The binder covers a patch of strands and loops on a VOC domain-containing protein from Pseudomonadota, a surface where aromatic and aliphatic side chains lie among charged ones.

Target sequence: MFSHIMLGANDIEKSKAFYDATFAELGYKPGVIDPKGRCFYYTDNGVFAITKPINGEPACHGNGSTIGFTVTDPEQGNAWHAAGLANGGTDCEDPPGVRETPSGKLYLAYLRDPSGNKICALKRM

Starting minibinder, 63 residues: SVNNNMDELVKKLTLNEAEAEEAAQIIQAMLEGGQTKASIIEFARMLEEYSEDDIRHVIAYLQ

Predicted complex (target, then binder):
């Protein structure tokens, strides 16, 4: 469905440290900085990127938006979440865990990245 | 990885040596990330504004 996701960041090096650590837990390679100072994560199923906004204004999170990443199991999700907290992320929403929904069991974990973007890890159990 | 024939690559490009080394690093990262040749051409053209001919020369150099 998506070719890529590009999120705003105010401190590219701090955001790169966060995403390098969290994406490593998901099995992805470290990000690469391009000539315009943007950080890219290339994968076989998509491209994730962080950038300072091109208009020069401070980046802000999209209120009401969330980017979800697939994990293989709750253990990987917990490692992802812990890596985020250790590397400049903050908690948000409910704590990591499996919850019952009308459509079945879900593992969910939430973070805000260093720029305030909301992200989550999800596994359909 | 970069081979010792960077000078030969630069002769084929519209880029100077520093730009060519930078393009090689970026396109190598795309290759190592599992991007297809078609996706590399699309993203390097759109995001980095490299010419398609330059991209193809860099890919051949890295392979």
């Amino acid at each position: 469905m998506f070719s890529h996701i590009m999120l705003g960041a105010n401190d590219i090096e701090k955001s790169k440290a966060f995403y390098d650590a969290t994406f490593a837990e998901l099995g992805y390679k470290p990000g690469v900085i391009d000539p315009k100072g943007r950080c890219f994560y290339y994968t076989d199923n998509g491209v994730f990127a962080i950038t300072k906004p091109i208009n020069g204004e401070p980046a802000c999170h999209g209120n009401g938006s969330t980017i979800g990443f697939t994990v293989t199991d709750p253990e990987q999700g917990n490692a992802w979440h812990a890596a985020g907290l250790a590397n400049g992320g903050t908690d948000c929403e409910d704590p990591p865990g499996v919850r019952e929904t009308p459509s079945g069991k879900l593992y969910l974990a939430y973070l805000r990245d260093p720029s305030g973007n909301k992200i989550c890890a999800l596994k359909r159990m | 990885s970069v081979n010792n024939n960077m000078d030969e690559l630069v002769k084929k490009l519209t880029l100077n040596e520093a730009e060519a080394e930078e393009a090689a690093q970026i396109i190598q990262a795309m290759l190592e990330g599992g991007q297809t040749k078609a996706s590399i051409i699309e993203f390097a053209r759109m995001l980095e504004e490299y010419s398609e001919d330059d991209i193809r020369h860099v890919i051949a150099y890295l392979q």

All structures and binding effects here are computed predictions, not experimental findings. Each candidate is built from and compared with the reference, the best design so far.

Problem: Binder Met30, in helix 2, rests against target Tyr42. Does changing Met30 to Phe help or hurt?

Solution: It hurts predicted binding badly, and no reliable pose emerges. A rigid ring may not fit where flexible methionine does.

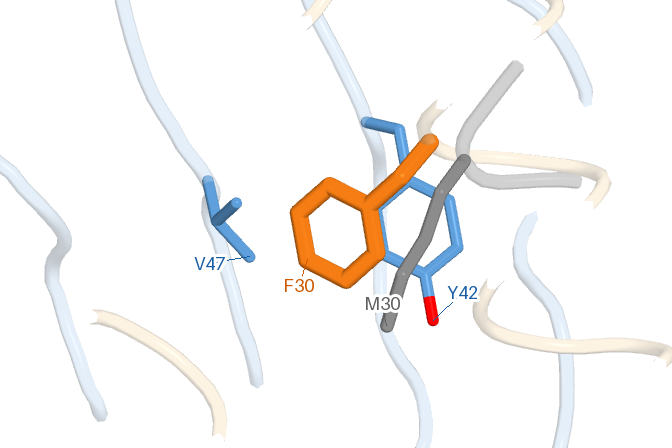
Met30 to Phe beside target Tyr42 and Val47, with the old side chain gray, the new one orange and target residues blue. Here and below, any dashes link polar atoms that lie close in one sampled model; only those that persist from model to model count as bonds in the text.

Problem: Binder Ala29, in helix 2, touches target Val32 and Tyr42. Would Ala29 to Gly hurt the binder's grip?

Solution: Yes, predicted binding weakens greatly, with no dependable placement. Losing the methyl group probably costs both packing and helix stability.

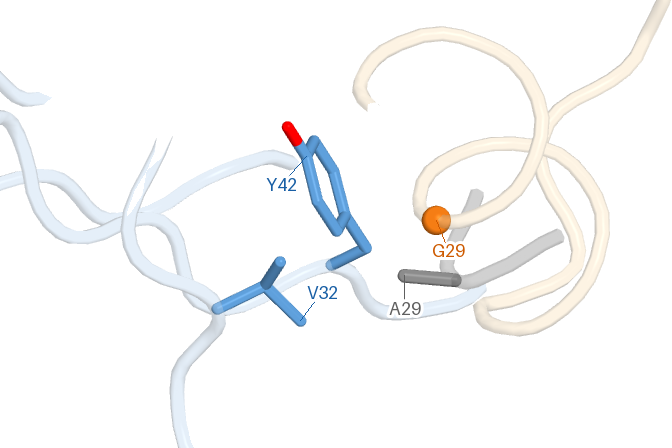
Ala29 to Gly near target Val32 and Tyr42.

Problem: Binder loop residue Gln35 touches target Tyr42, as Ala29 does, and hydrogen-bonds to the target's Thr43 backbone. Would Ala29 to Thr with Gln35 to Phe improve on the reference?

Solution: No, it is a predicted setback. The pose is uncertain, and either larger side chain could be responsible.

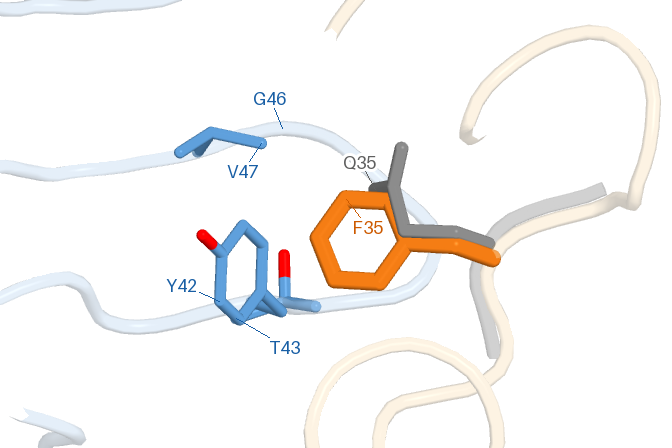
Gln35 to Phe, overlaid on the earlier design's pose, near target Tyr42, Thr43 and Val47.

Problem: Binder Glu48, in helix 3, forms a salt bridge with target Arg38 and lies against Asp34. Does Glu48 to Phe, combined with Met30 to Val beside target Tyr42, retain less affinity than the reference?

Solution: Yes, far less is predicted. Without a trustworthy pose, contacts cannot tell the two changes apart.

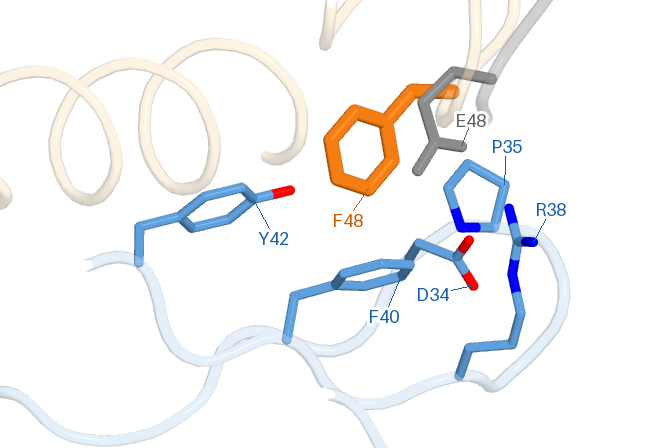
Glu48 to Phe among target Asp34, Arg38, Phe40 and Tyr42.

Problem: At the same site, next to target Asp34 and Arg38, does Glu48 to His help or hurt?

Solution: It helps predicted binding and is carried forward. Histidine meets target Asp34 and Phe40 and hydrogen-bonds to Tyr42, while binder Glu49 gains a salt bridge to target Lys36. These gains, with relief from repulsion by Asp34, probably outweigh losing the Arg38 bridge and some contacts of binder Ile26, Glu32 and Gln35.

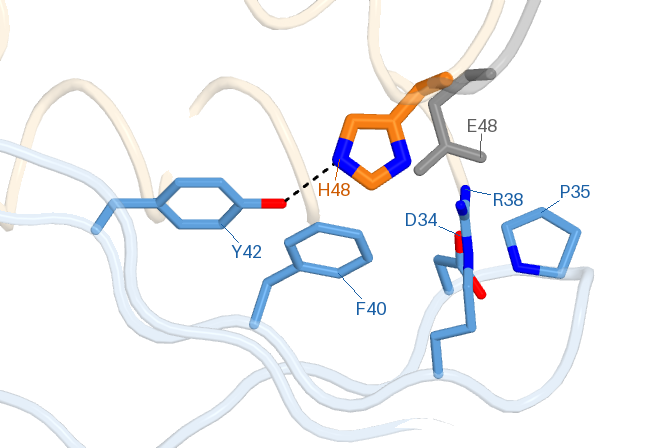
Glu48 to His among target Asp34, Arg38, Phe40 and Tyr42.

Problem: Binder loop residue Glu49 now pairs with target Lys36. Would Glu49 to Tyr loosen the grip?

Solution: No, binding is expected to hold steady, and Glu49 stays. Tyrosine leans on Lys36, perhaps repaying the lost salt bridge with packing.

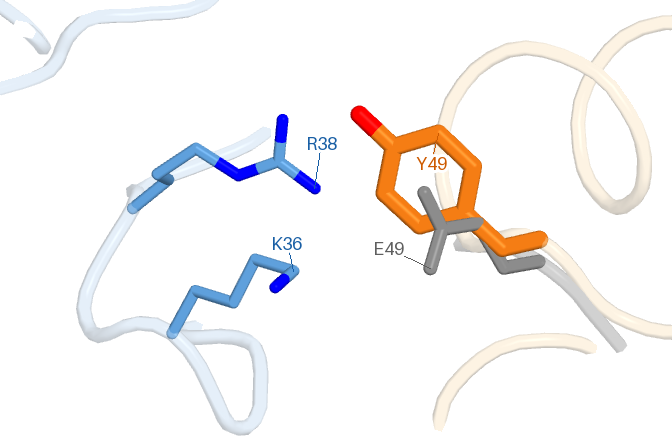
Glu49 to Tyr near target Lys36 and Arg38.

Problem: Binder Leu47, in helix 3, contacts target His4, Phe40 and Val47, and its backbone hydrogen-bonds to Arg38. Would Leu47 to Tyr give us a better design?

Solution: No, predicted binding falls. Tyrosine adds a hydrogen bond to target His4 and reaches Met6, but leaves Val47, and contacts shift elsewhere. Its polar ring may suit this largely nonpolar spot poorly.

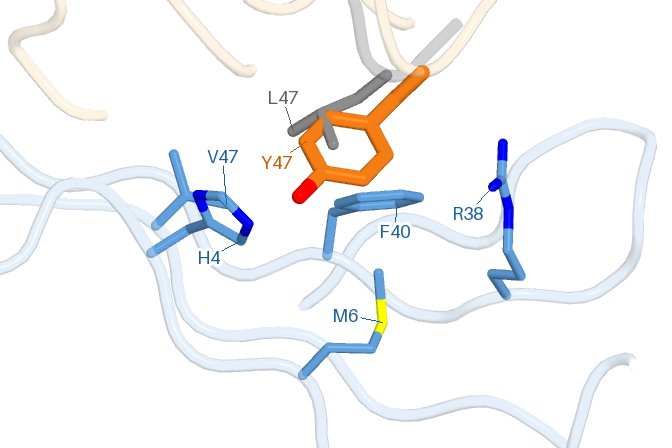
Leu47 to Tyr among target His4, Met6, Phe40 and Val47.

Problem: Binder Met30 still lies against target Tyr42. Does a candidate with only Met30 to Val retain less affinity than the reference?

Solution: Yes, its computed affinity is far lower, and it finds no convincing pose. Short, branched valine may fail to reach Tyr42, and it is less comfortable in helices.

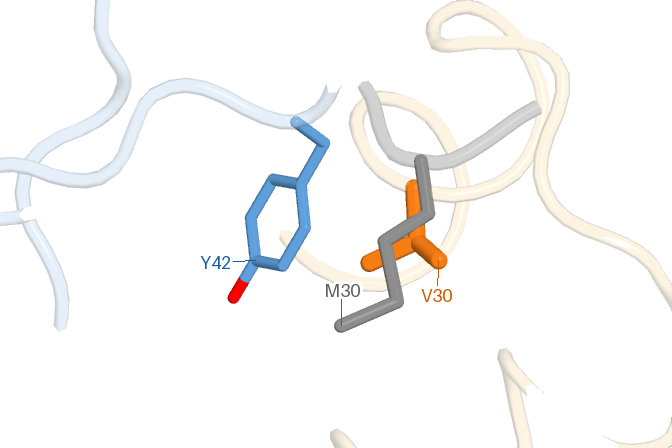
Met30 to Val beside target Tyr42.

Problem: Binder Gln25, in helix 2, has no lasting target contact, and Gln35 now only grazes target Tyr42, Thr43, Gly46 and Val47. Does Gln25 to Arg with Gln35 to Met help or hurt?

Solution: The pair helps predicted binding, and both enter the reference. Arg25 hydrogen-bonds to the target's Ile33 backbone, while Met35 settles against Tyr42. Either or both could explain the gain.

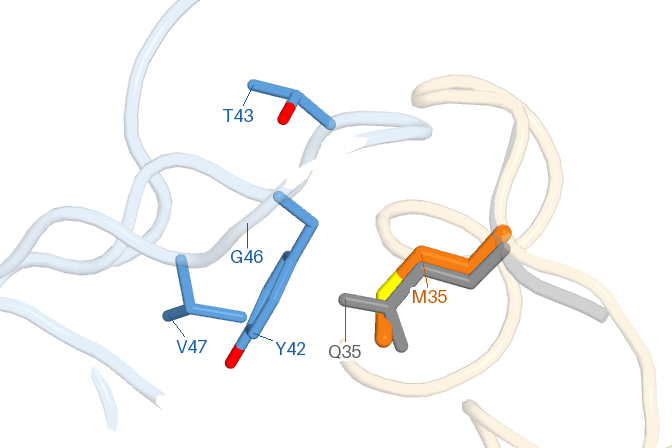
Gln35 to Met near target Tyr42, Thr43 and Val47.

Problem: Binder Arg25 reaches the backbone of target Ile33. Would Arg25 to Trp hurt the grip?

Solution: Yes, modelled binding weakens. Tryptophan lies on target Val32 instead, which apparently does not repay the lost hydrogen bond.

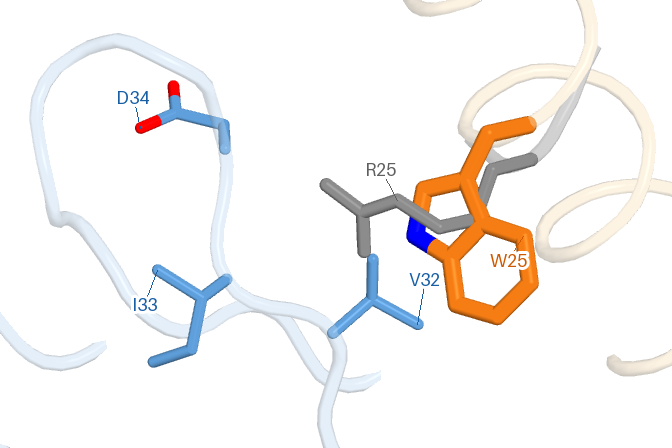
Arg25 to Trp near target Val32, Ile33 and Asp34.

Problem: Binder Met30 and His48 both contact target Tyr42, and His48 also touches Asp34 and Phe40. Does Met30 to Leu with His48 to Phe retain less affinity?

Solution: Yes, far less in the prediction, with no settled pose. Leucine adds branching and phenylalanine cannot supply histidine's hydrogen bond, so either might be at fault.

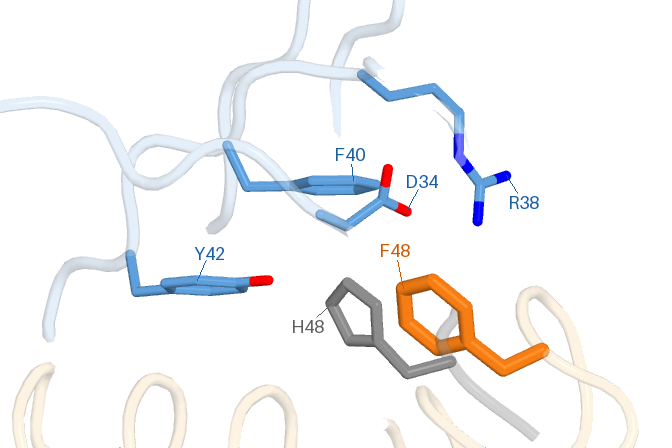
His48 to Phe among target Asp34, Phe40 and Tyr42.

Problem: Binder Glu17, in helix 2, makes no consistent target contact. Does Glu17 to Arg help or hurt?

Solution: Neither, by prediction, so Glu17 stays. Arginine also finds no partner, probably lying too far away for the reversed charge to matter.

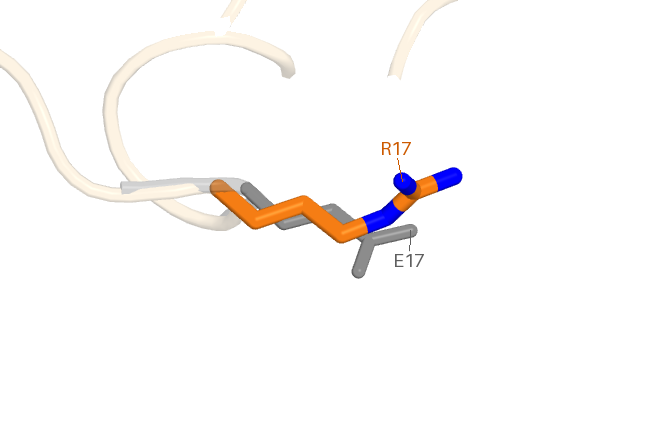
Glu17 to Arg, with no target residue near enough to draw.

Problem: Binder Gly33 ends helix 2 and shares a backbone hydrogen bond with target Asp44, which binder loop residue Gly34 brushes. Would Gly33 to Leu with Gly34 to His weaken the grip?

Solution: Yes, predicted binding drops sharply, and placement becomes unreliable. This turn may need backbone angles that favor glycine, though neither change is tested alone.

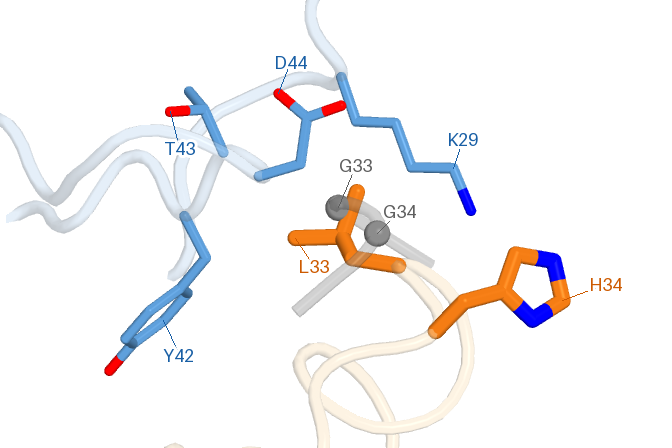
Gly33 to Leu and Gly34 to His near target Lys29, Thr43 and Asp44.

Problem: Binder His48 links target Asp34, Phe40 and Tyr42. Would swapping the reference for His48 to Val be an improvement?

Solution: No, it is a large predicted setback. Valine keeps no stable target contact, presumably because it lacks histidine's reach and hydrogen-bonding ring.

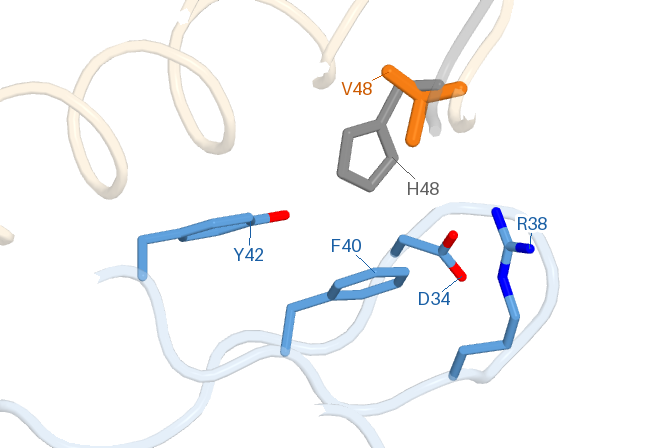
His48 to Val with target Asp34, Phe40 and Tyr42.

Problem: Binder Glu22, in helix 2, rests on target Pro35. Does Glu22 to Asp retain less affinity?

Solution: No, it is predicted to hold more, and it becomes the reference. The shorter aspartate touches the same proline, so the contacts do not explain the gain.

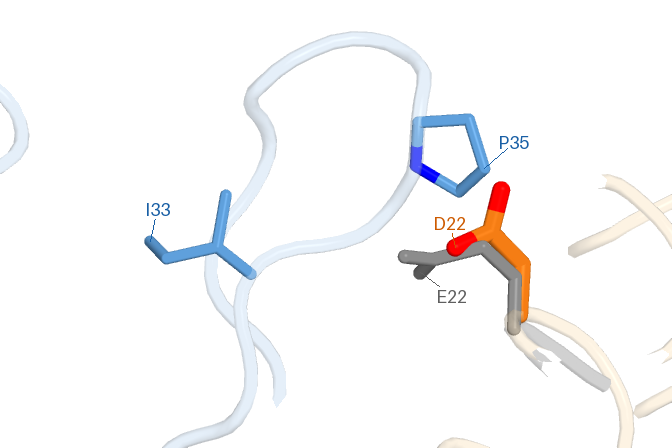
Glu22 to Asp near target Ile33 and Pro35.

Problem: Binder Ile26, in helix 2, sits against target Asp34. Does Ile26 to Val help or hurt?

Solution: It hurts computed binding. Valine still meets Asp34 but, being one carbon smaller, may fill the space less well.

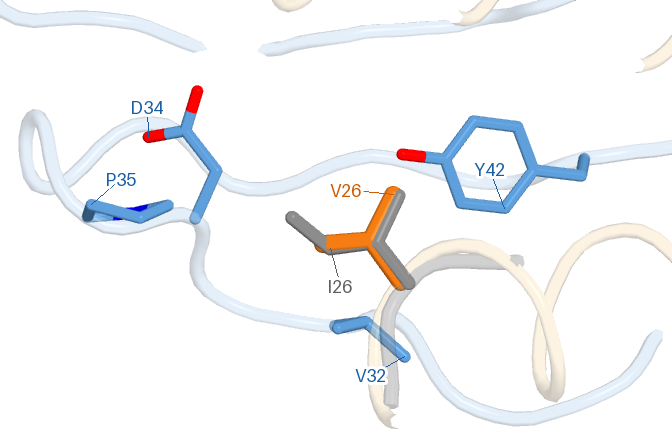
Ile26 to Val near target Val32, Asp34 and Pro35.

Problem: Binder Ala18, in helix 2, has no regular target partner, while Phe43, in helix 3, touches target Ser3 and Val47. Would Ala18 to Glu with Phe43 to Tyr hurt the grip?

Solution: No, predicted binding holds steady, and neither change is kept. Glu18 stays unengaged, and Tyr43 adds a hydrogen bond to the Ser3 backbone, perhaps merely replacing one to water.

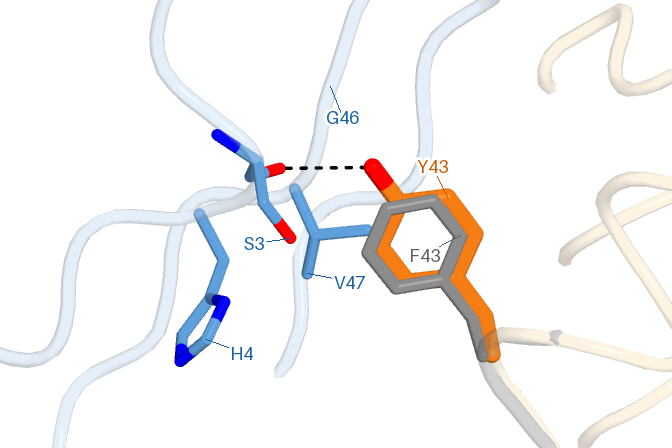
Phe43 to Tyr near target Ser3, His4 and Val47.

Problem: Binder Met35 leans on target Tyr42. Would Met35 to Trp improve on the reference?

Solution: No, the predicted setback is large. Tryptophan keeps Tyr42, reaches target Val47 and hydrogen-bonds to the Thr43 backbone, but binder Gly33 loses its bond to target Asp44. The bulky ring probably displaces the turn.

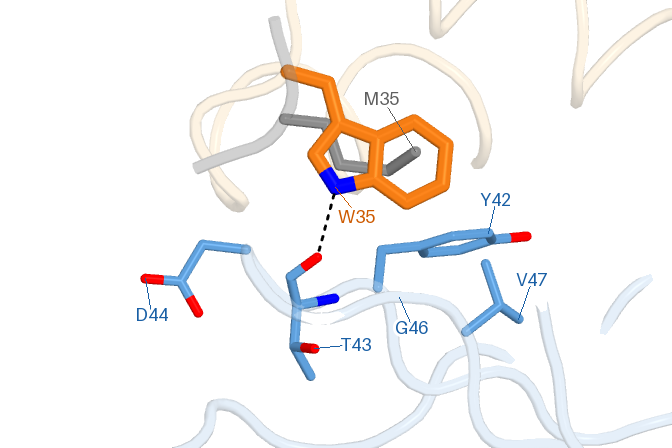
Met35 to Trp among target Tyr42, Thr43, Asp44 and Val47.

Problem: Binder Leu47 nestles among target His4, Phe40 and Val47. Does Leu47 to Ile retain less affinity?

Solution: No, predicted affinity is about the same, and Leu47 stays. Isoleucine keeps only Phe40 and the backbone bond to Arg38, but binder Phe43 picks up target His4 and Phe40, which may compensate.

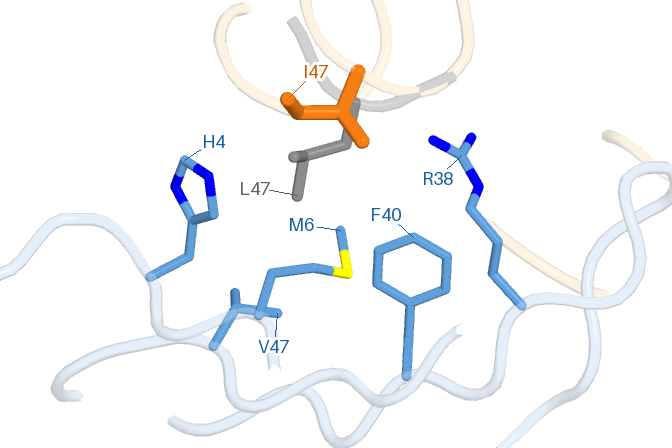
Leu47 to Ile among target His4, Arg38, Phe40 and Val47.

The best design carries Glu22 to Asp, Gln25 to Arg, Gln35 to Met and Glu48 to His, and is predicted to bind far better than the start.

Final sequence: SVNNNMDELVKKLTLNEAEAEDAARIIQAMLEGGMTKASIIEFARMLHEYSEDDIRHVIAYLQ

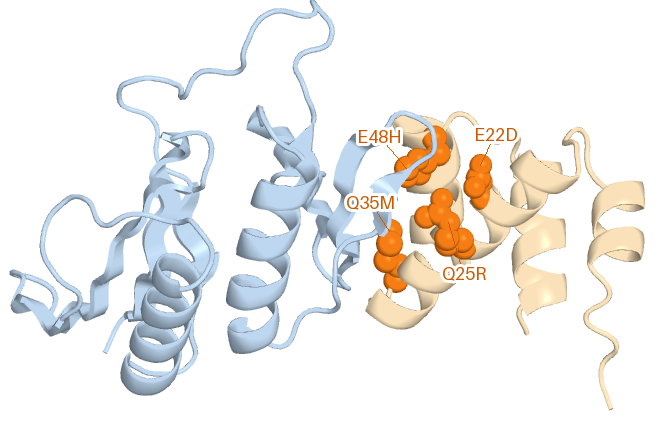
The final complex, with the target pale blue, the binder pale orange and side chains that differ from the start as orange spheres.

The predictions favor a binder that surrounds target Tyr42 with a small Ala29, flexible methionines at 30 and 35, and His48, which hydrogen-bonds to both Tyr42 and Asp34 in the final model. Along helix 2 they prefer a short Asp22 against target Pro35, Arg25 reaching the target's Ile33 backbone, and Ile26 rather than valine against Asp34, followed by a glycine turn that holds target Asp44.

There is more freedom elsewhere: binder position 43 appears to accept phenylalanine or tyrosine, 47 leucine or isoleucine, and 49 glutamate or tyrosine. The predictions argue against glycine at 29, phenylalanine or valine at 30, tryptophan at 25 or 35, tyrosine at 47, glutamate or valine at 48, and bulky replacements for the glycine pair at 33 and 34.